The target is an MPN domain-containing protein from Helicobacter, and the binder is a nanobody, numbered sequentially along its chain.

Target sequence: MQLLIPSPLWEQILAHAKSQAPKECCGYMLGRSEGESNILTHFYAMSNIHPQPKEHFSFSPAEQLKVLREFSHLQIIGIYHSHPHSKPIPSQEDRAFMFFETYSNLIISLQGGISFASYRKINQEVQSESVKIYNTL
Starting binder sequence: DVQLQASGGGSVQAGGSLRLSCVASQNVSSFEITGWYRQVPGSQRERVALIFNGNPVYAGSVEGRFTISRDNAKNSIYLQMNNLKPEDSAVYYCRAEGRKDYWGQGTQVTVSS

Both the structures and the binding outcomes here are computed from modelled complexes, not measured.

Problem: In CDR3, aspartate 101 is changed to tryptophan. Would this variant bind the target better or worse than the best design so far, which is the starting design?

Solution: Much worse, by prediction. The binder's Asp101 rests against the target's Thr102. With Trp101 the model settles on no reliable placement, so the new contacts can't be read. A likely reason is size: tryptophan is far bulkier than aspartate. The starting design stays the reference.

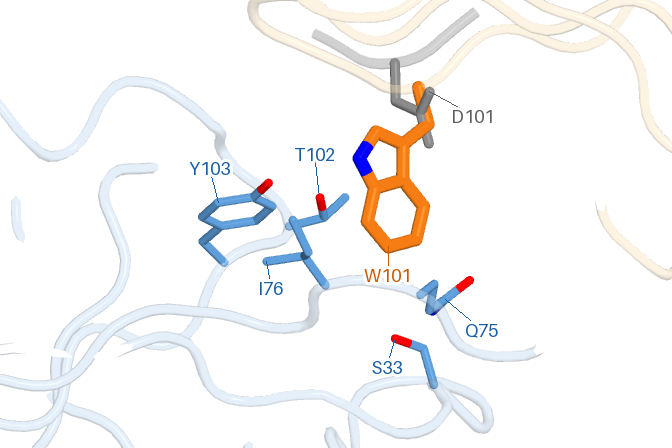
The binder's aspartate 101 to tryptophan replacement, old side chain gray and new one orange, near the target's Thr102, Tyr103 and Ile76 in blue. The close-ups each come from a single predicted structure, whose polar contacts are dashed; the description keeps to bonds found in a majority of the models.

Problem: Three replacements come together: phenylalanine 52 to tyrosine and tyrosine 58 to proline in CDR2, and lysine 100 to arginine in CDR3. Explain whether the variant gains or loses affinity compared with the best design so far.

Solution: It is predicted to lose a great deal of affinity, and the reference stands. Before, the binder's Phe52 covers the target's Gln64, Leu65 and Leu68, Tyr58 just grazes Arg69, and Lys100 forms a salt bridge with Glu101. The variant's pose is too uncertain to show what becomes of these. Arginine keeps lysine's charge, so charge loss isn't the explanation, and the three effects can't be separated.

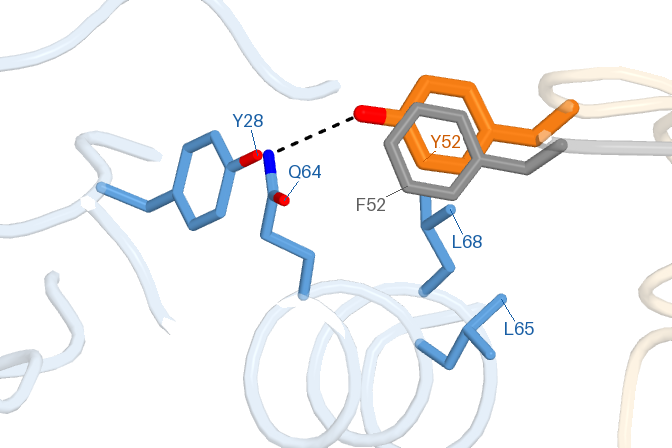
The phenylalanine 52 to tyrosine replacement from this step, near the target's Gln64, Leu65 and Leu68.

Problem: Evaluate how phenylalanine 52 to tyrosine, in CDR2 and this time alone, affects the binder compared with the best design so far.

Solution: It probably underperforms the reference, by a plain margin, and isn't kept. Tyr52 still lies against the target's Gln64, Leu65 and Leu68, and it adds a hydrogen bond to Gln64. Perhaps the polar hydroxyl costs more beside the two leucines than the new bond returns.

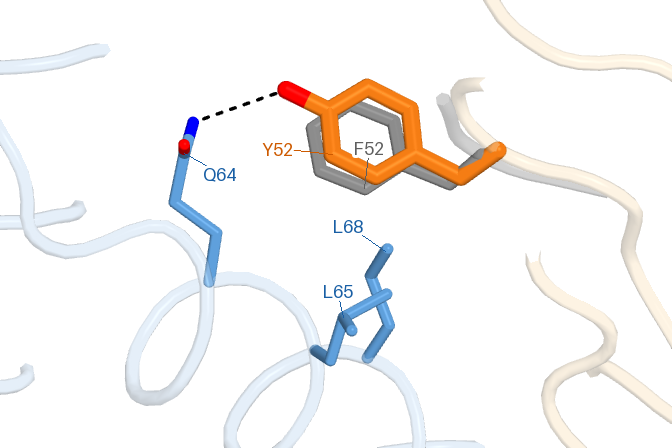
The phenylalanine 52 to tyrosine replacement beside the target's Gln64, Leu65 and Leu68.

Problem: Tell me plainly whether tyrosine 58 to phenylalanine, in CDR2, helps or harms the binder's binding.

Solution: It harms it badly, according to the prediction, so tyrosine stays. The replacement removes only a hydroxyl, and Tyr58 makes no more than a glancing contact with the target's Arg69. The hydroxyl may matter, but the contacts don't show how, and the variant's own pose can't be trusted.

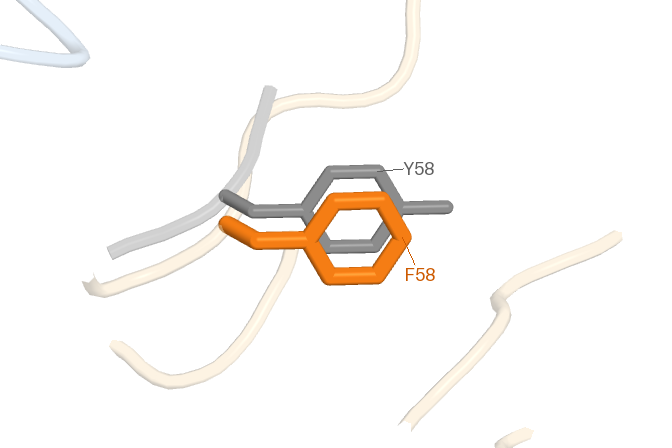
The tyrosine 58 to phenylalanine replacement, with no target residue close enough to be drawn.

Problem: Three CDR2 replacements are made at once: leucine 50 to glutamate, proline 56 to isoleucine and tyrosine 58 to tryptophan. Does the variant bind the target more tightly than the best design so far does?

Solution: No, it is predicted to bind far less tightly, and nothing is carried forward. The binder's Leu50 lightly touches the target's Leu68, Tyr58 skims Arg69, and Pro56 has no lasting contact. No dependable interface emerges for the variant. Putting a charge near Leu68 could well hurt, but the step doesn't isolate it.

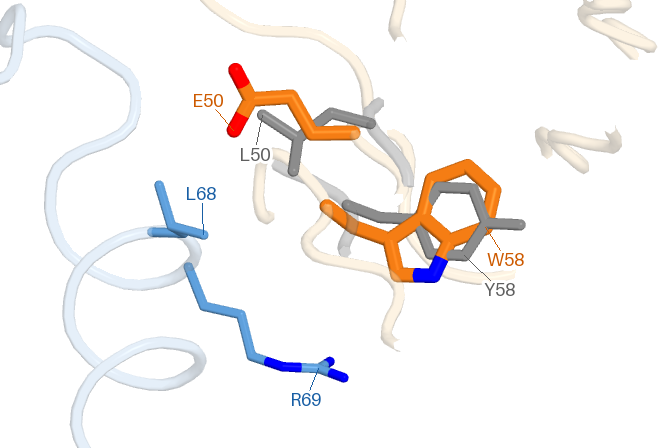
The leucine 50 to glutamate and tyrosine 58 to tryptophan replacements, laid onto the earlier design's pose near the target's Leu68 and Arg69.

Problem: I'm tempted to drop a variant with glutamate 32 to tryptophan in CDR1, and glycine 98 to glutamine and lysine 100 to glutamine in CDR3. Would that mean missing a better binder?

Solution: No, drop it; predicted binding falls sharply. Originally Glu32 sits against the target's Phe99 and Phe100, Gly98 brushes the same pair, and Lys100 is salt-bridged to Glu101. Glutamine is neutral, so it can't keep that salt bridge, which may be part of the loss. The model gives no trustworthy view of the rest.

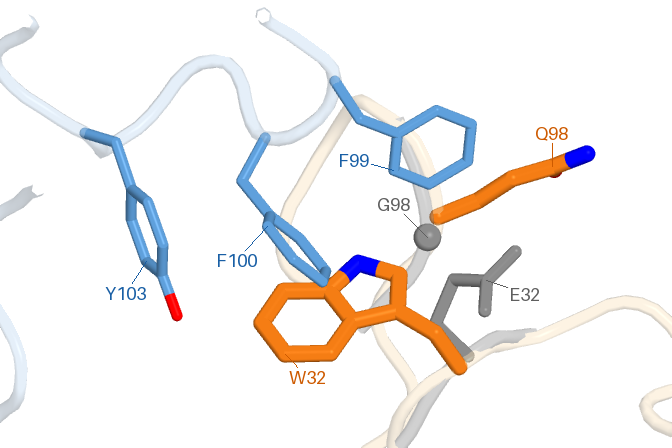
The glutamate 32 to tryptophan and glycine 98 to glutamine replacements, laid onto the earlier design's pose near the target's Phe99, Phe100 and Tyr103.

Problem: Isoleucine 33 becomes arginine in CDR1, while glycine 98 becomes serine and lysine 100 becomes glutamate in CDR3. Would this variant bind better or worse than the best design so far?

Solution: Much worse, the prediction says, and the reference is unchanged. Ile33 lies on the target's Phe100, and Lys100 pairs with Glu101. Glutamate at 100 would set negative against negative, a probable contributor, though three changes share the result and the variant's pose is unclear.

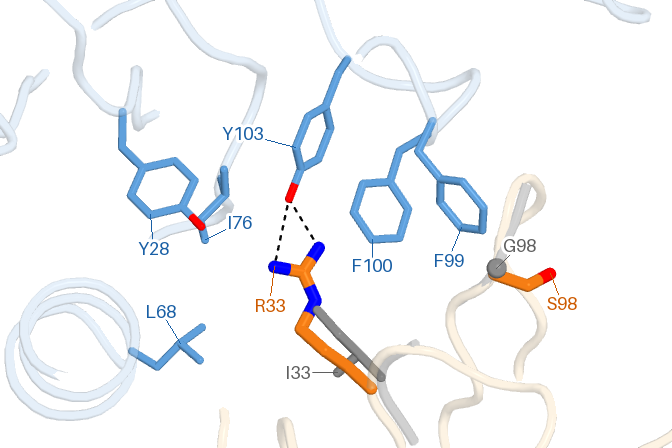
The isoleucine 33 to arginine and glycine 98 to serine replacements near the target's Phe99, Phe100 and Tyr103.

Problem: Glutamate 32 to serine in CDR1, leucine 50 to arginine in CDR2 and glycine 98 to valine in CDR3 are combined. Explain whether the variant gains or loses affinity compared with the best design so far.

Solution: It loses affinity heavily, as predicted, and is set aside. The contacts at stake are Glu32 and Gly98 with the target's Phe99 and Phe100, and Leu50's slight touch on Leu68. Arginine places a charge by that leucine, which may hurt, but the blame can't be divided.

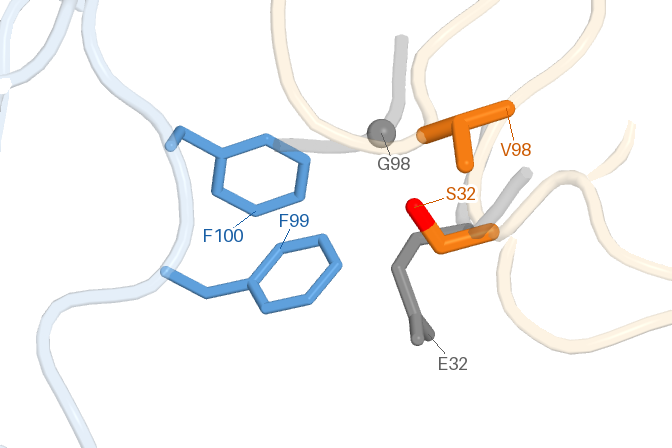
The glutamate 32 to serine and glycine 98 to valine replacements, laid onto the earlier design's pose near the target's Phe99 and Phe100.

Problem: Evaluate how lysine 100 to alanine, a single CDR3 replacement, affects this binder compared with the best design so far.

Solution: It probably underperforms the reference by a wide margin, so lysine remains. Lys100 makes a salt bridge with the target's Glu101. Alanine has no charge to offer, and that loss is the likely reason, although the variant's pose is unresolved.

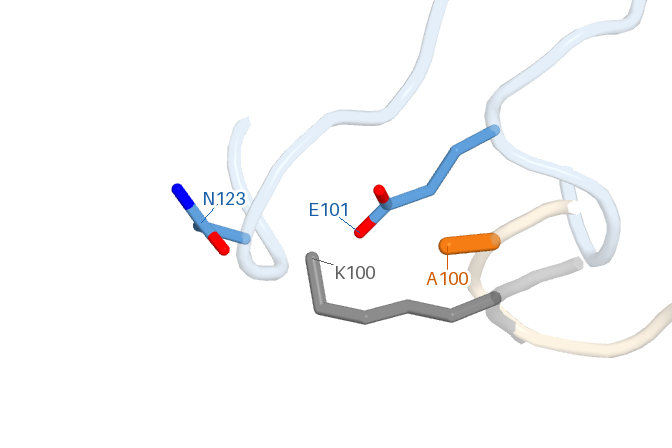
The lysine 100 to alanine replacement near the target's Glu101 and Asn123.

Problem: Three neighbors in CDR3 change together: glycine 98 to phenylalanine, arginine 99 to proline and aspartate 101 to lysine. Tell me plainly whether this helps or harms the binder's binding.

Solution: It harms it severely, by prediction, and the reference holds. Arg99 shares a backbone-to-backbone hydrogen bond with the target's Glu101, and Asp101 rests on Thr102. Proline lacks the backbone hydrogen that other residues can donate, so it may disturb this stretch. The modelled pose is too doubtful to confirm it.

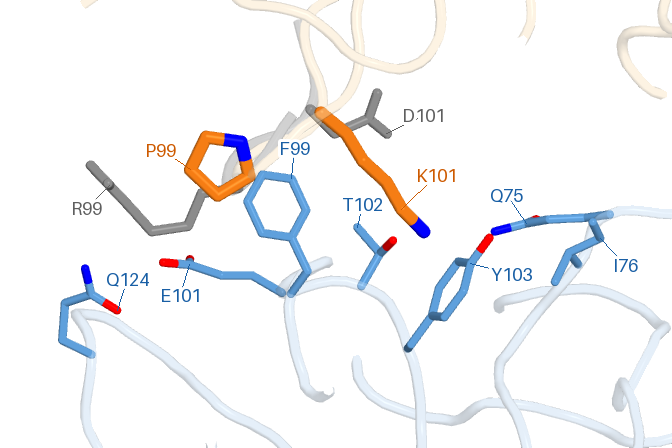
The arginine 99 to proline and aspartate 101 to lysine replacements, laid onto the earlier design's pose near the target's Phe99, Glu101 and Thr102.

Problem: Glycine 98 to valine, in CDR3, is now tried alone. Does the variant bind the target more tightly than the best design so far does?

Solution: No, far less tightly, as computed, and glycine is kept. Gly98 only brushes the target's Phe99 and Phe100. Valine adds a side chain where there was none, and there may be no room for it. No firm pose is available to check.

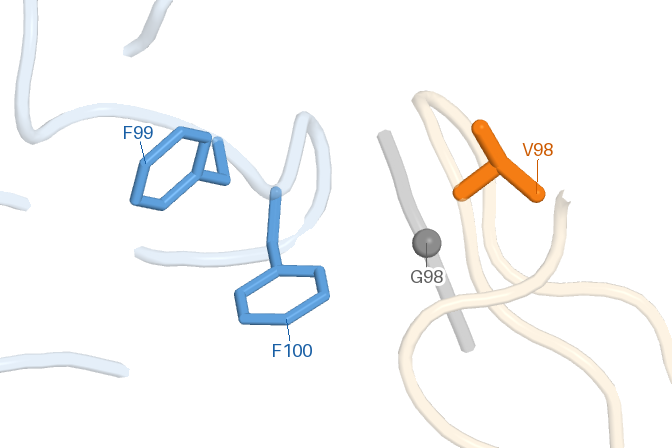
The glycine 98 to valine replacement near the target's Phe99 and Phe100.

Problem: I'm tempted to drop glycine 98 to asparagine, another single CDR3 replacement. Would that mean missing a better binder?

Solution: No, drop it; binding is predicted to decline greatly. Asparagine is polar where valine is greasy, yet both fail beside the target's Phe99 and Phe100. That suggests the trouble is having a side chain at all, though this pose is also unreliable.

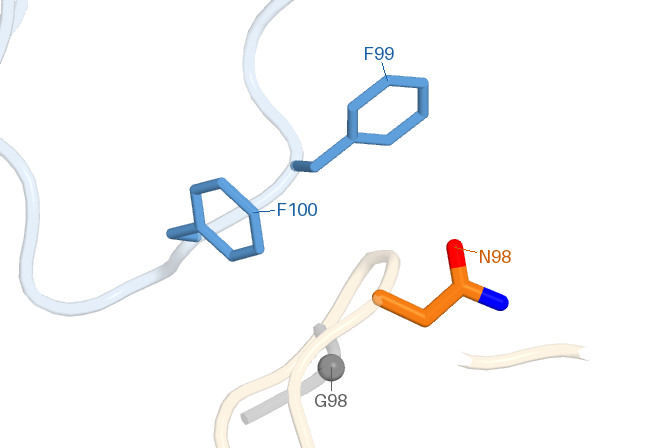
The glycine 98 to asparagine replacement near the target's Phe99 and Phe100.

Problem: CDR2 takes three replacements: phenylalanine 52 to tryptophan, asparagine 55 to tyrosine and tyrosine 58 to serine. Would this variant bind better or worse than the best design so far?

Solution: Better, by prediction, and all three are carried forward. Trp52 keeps the contacts with the target's Gln64, Leu65 and Leu68 and adds Pro61. Tyr55 gives up Asn55's contact with Leu65, while Ser58 still only skims Arg69. Tryptophan's larger aromatic surface may help, but the gain belongs to the trio.

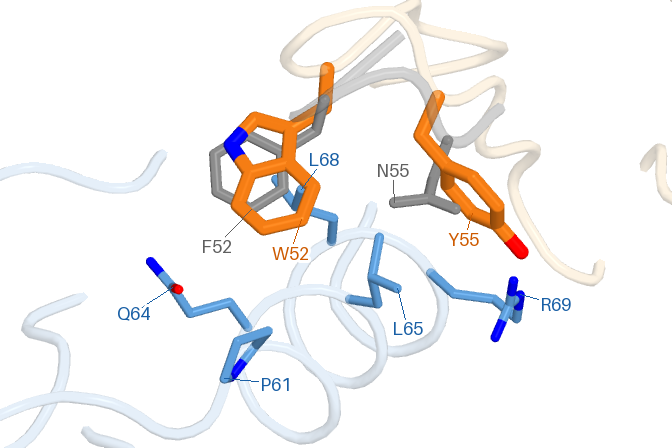
The phenylalanine 52 to tryptophan and asparagine 55 to tyrosine replacements near the target's Pro61, Gln64, Leu65 and Leu68.

Problem: Explain whether isoleucine 33 to methionine, in CDR1, gains or loses affinity compared with the best design so far.

Solution: It is predicted to gain affinity, and Met33 joins the design. Like isoleucine, it lies on the target's Phe100, so greasy contact is preserved. Elsewhere, the binder's Val57 now reaches Leu65, and Gly60 gains a backbone-to-backbone hydrogen bond with Arg69. These shifts may contribute, though how Met33 would cause them isn't evident.

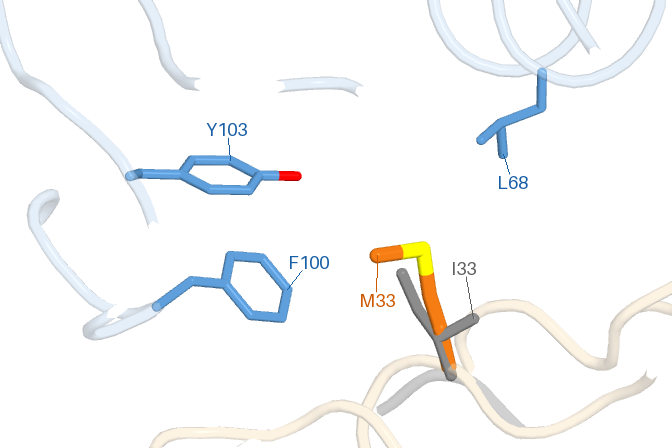
The isoleucine 33 to methionine replacement near the target's Phe100, Leu68 and Tyr103.

Problem: Evaluate how tryptophan 52 to tyrosine, in CDR2, affects this binder compared with the best design so far.

Solution: It probably underperforms the reference, plainly though not drastically, and Trp52 stays. Tyr52 gains a hydrogen bond to the target's Gln64 and keeps Leu65 and Leu68, but loses Pro61. As before, the polar bond seems not to repay what a purely greasier, here larger, ring provides.

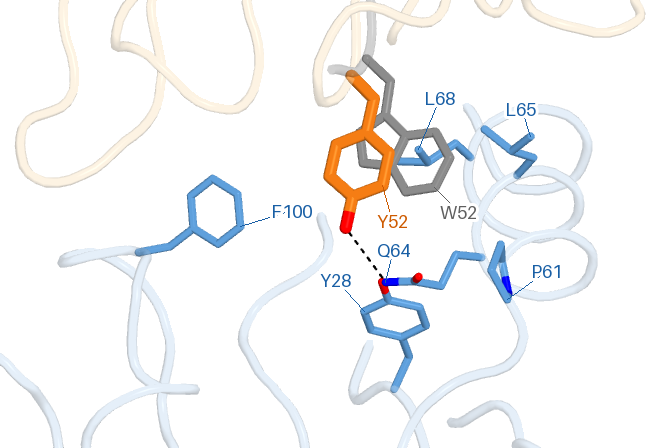
The tryptophan 52 to tyrosine replacement near the target's Pro61, Gln64, Leu65 and Leu68.

Problem: Glutamate 32 to tryptophan in CDR1, alanine 59 to valine in CDR2 and arginine 99 to proline in CDR3 arrive together. Tell me plainly whether they help or harm the binder's binding.

Solution: They harm it greatly, the prediction indicates, and none is kept. Yet the contacts look fuller: Trp32 touches the target's Phe99 as well as Phe100, Val59 presses on Arg69 and Ser72, and Pro99 meets Phe99 while keeping its backbone bond to Glu101. Only Gly60's backbone bond with Arg69 disappears. The contacts don't account for so large a drop.

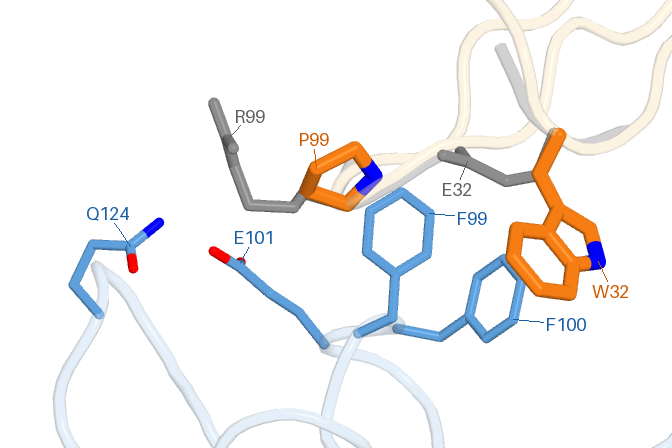
The arginine 99 to proline and glutamate 32 to tryptophan replacements near the target's Phe99, Phe100 and Glu101.

Problem: In CDR3, arginine 99 is changed to tyrosine. Does the variant bind the target more tightly than the best design so far does?

Solution: Yes, more tightly, by prediction, and Tyr99 is carried forward. The backbone at 99 now bonds with the backbone of the target's Phe99 instead of Glu101, and the binder's Gly98 takes up the backbone bond with Glu101. Swapping a charged side chain for an aromatic one beside Phe99 may also suit the site.

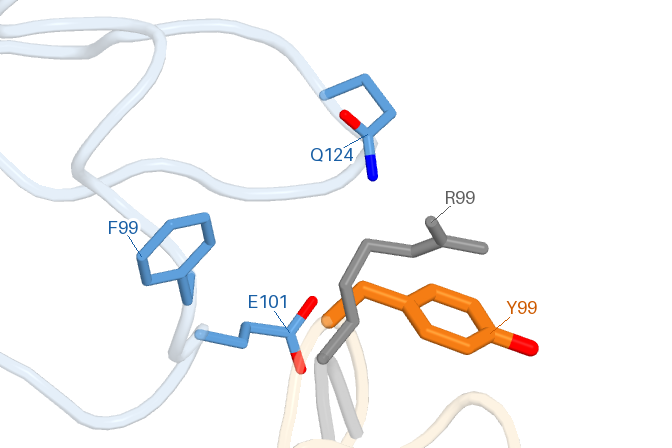
The arginine 99 to tyrosine replacement near the target's Phe99, Glu101 and Gln124.

Problem: I'm tempted to drop a variant with tryptophan 52 to asparagine and valine 57 to leucine in CDR2, plus lysine 100 to asparagine in CDR3. Would that mean missing a better binder?

Solution: No, drop it; predicted binding collapses. Trp52 covers the target's Pro61, Gln64, Leu65 and Leu68, Val57 touches Leu65 and Arg69, and Lys100 holds Glu101 by a salt bridge and Asn123 by a hydrogen bond. Asparagine is small and uncharged, so it can replace neither the broad ring nor the salt bridge. The pose is undefined, and the shares can't be split.

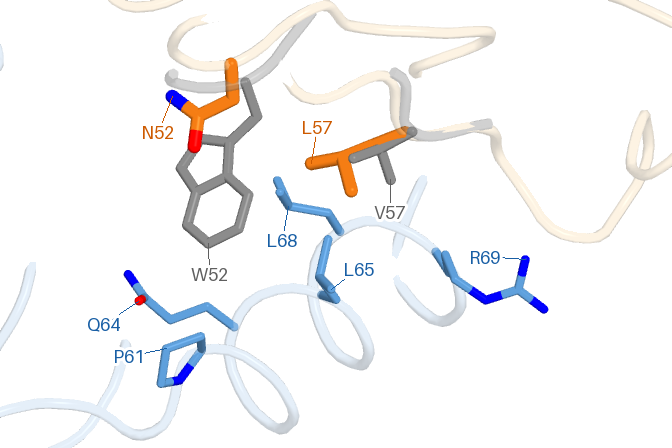
The tryptophan 52 to asparagine and valine 57 to leucine replacements, laid onto the earlier design's pose near the target's Pro61, Gln64, Leu65 and Leu68.

The best design overall is therefore the one carrying Met33, Trp52, Tyr55, Ser58 and Tyr99, predicted to bind far better than the start.

Final binder sequence: DVQLQASGGGSVQAGGSLRLSCVASQNVSSFEMTGWYRQVPGSQRERVALIWNGYPVSAGSVEGRFTISRDNAKNSIYLQMNNLKPEDSAVYYCRAEGYKDYWGQGTQVTVSS

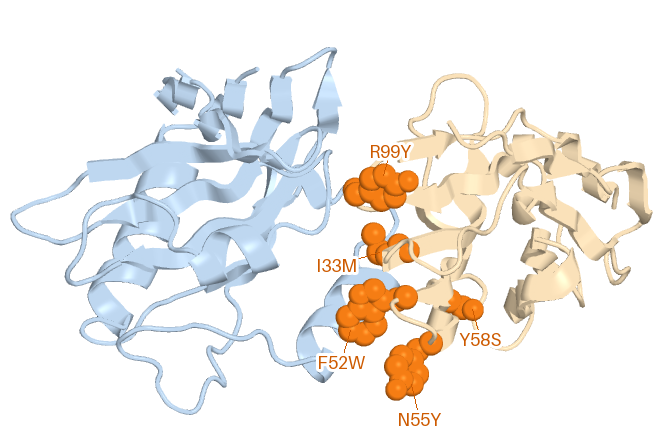
The whole final complex, target pale blue and binder pale orange, with the side chains that differ from the start as orange spheres.

What does this target want from a binder? The predictions favor a broad, greasy aromatic side chain at position 52, over the target's Pro61, Leu65 and Leu68; tryptophan does best, and tyrosine falls short twice. Position 33 suits an uncharged, greasy residue against Phe100, with methionine ahead of isoleucine. Position 98 should stay glycine, since valine and asparagine each fail alone. Position 100 should stay lysine, facing Glu101: alanine fails alone, and even arginine fails in company. Tyrosine is favored at 99, while proline there appears only in losing groups. Aspartate at 101 is safer than tryptophan. Position 58 is subtler: phenylalanine fails alone, whereas serine is tolerated within a winning trio, so a small or hydroxyl-bearing residue may be what counts. Charges at position 50, near Leu68, look unwise, but were tested only in groups. The framework contributes too: Arg47 bonds to the target's backbone, and Glu63 pairs with Arg69; neither was varied, so keeping them is the cautious choice.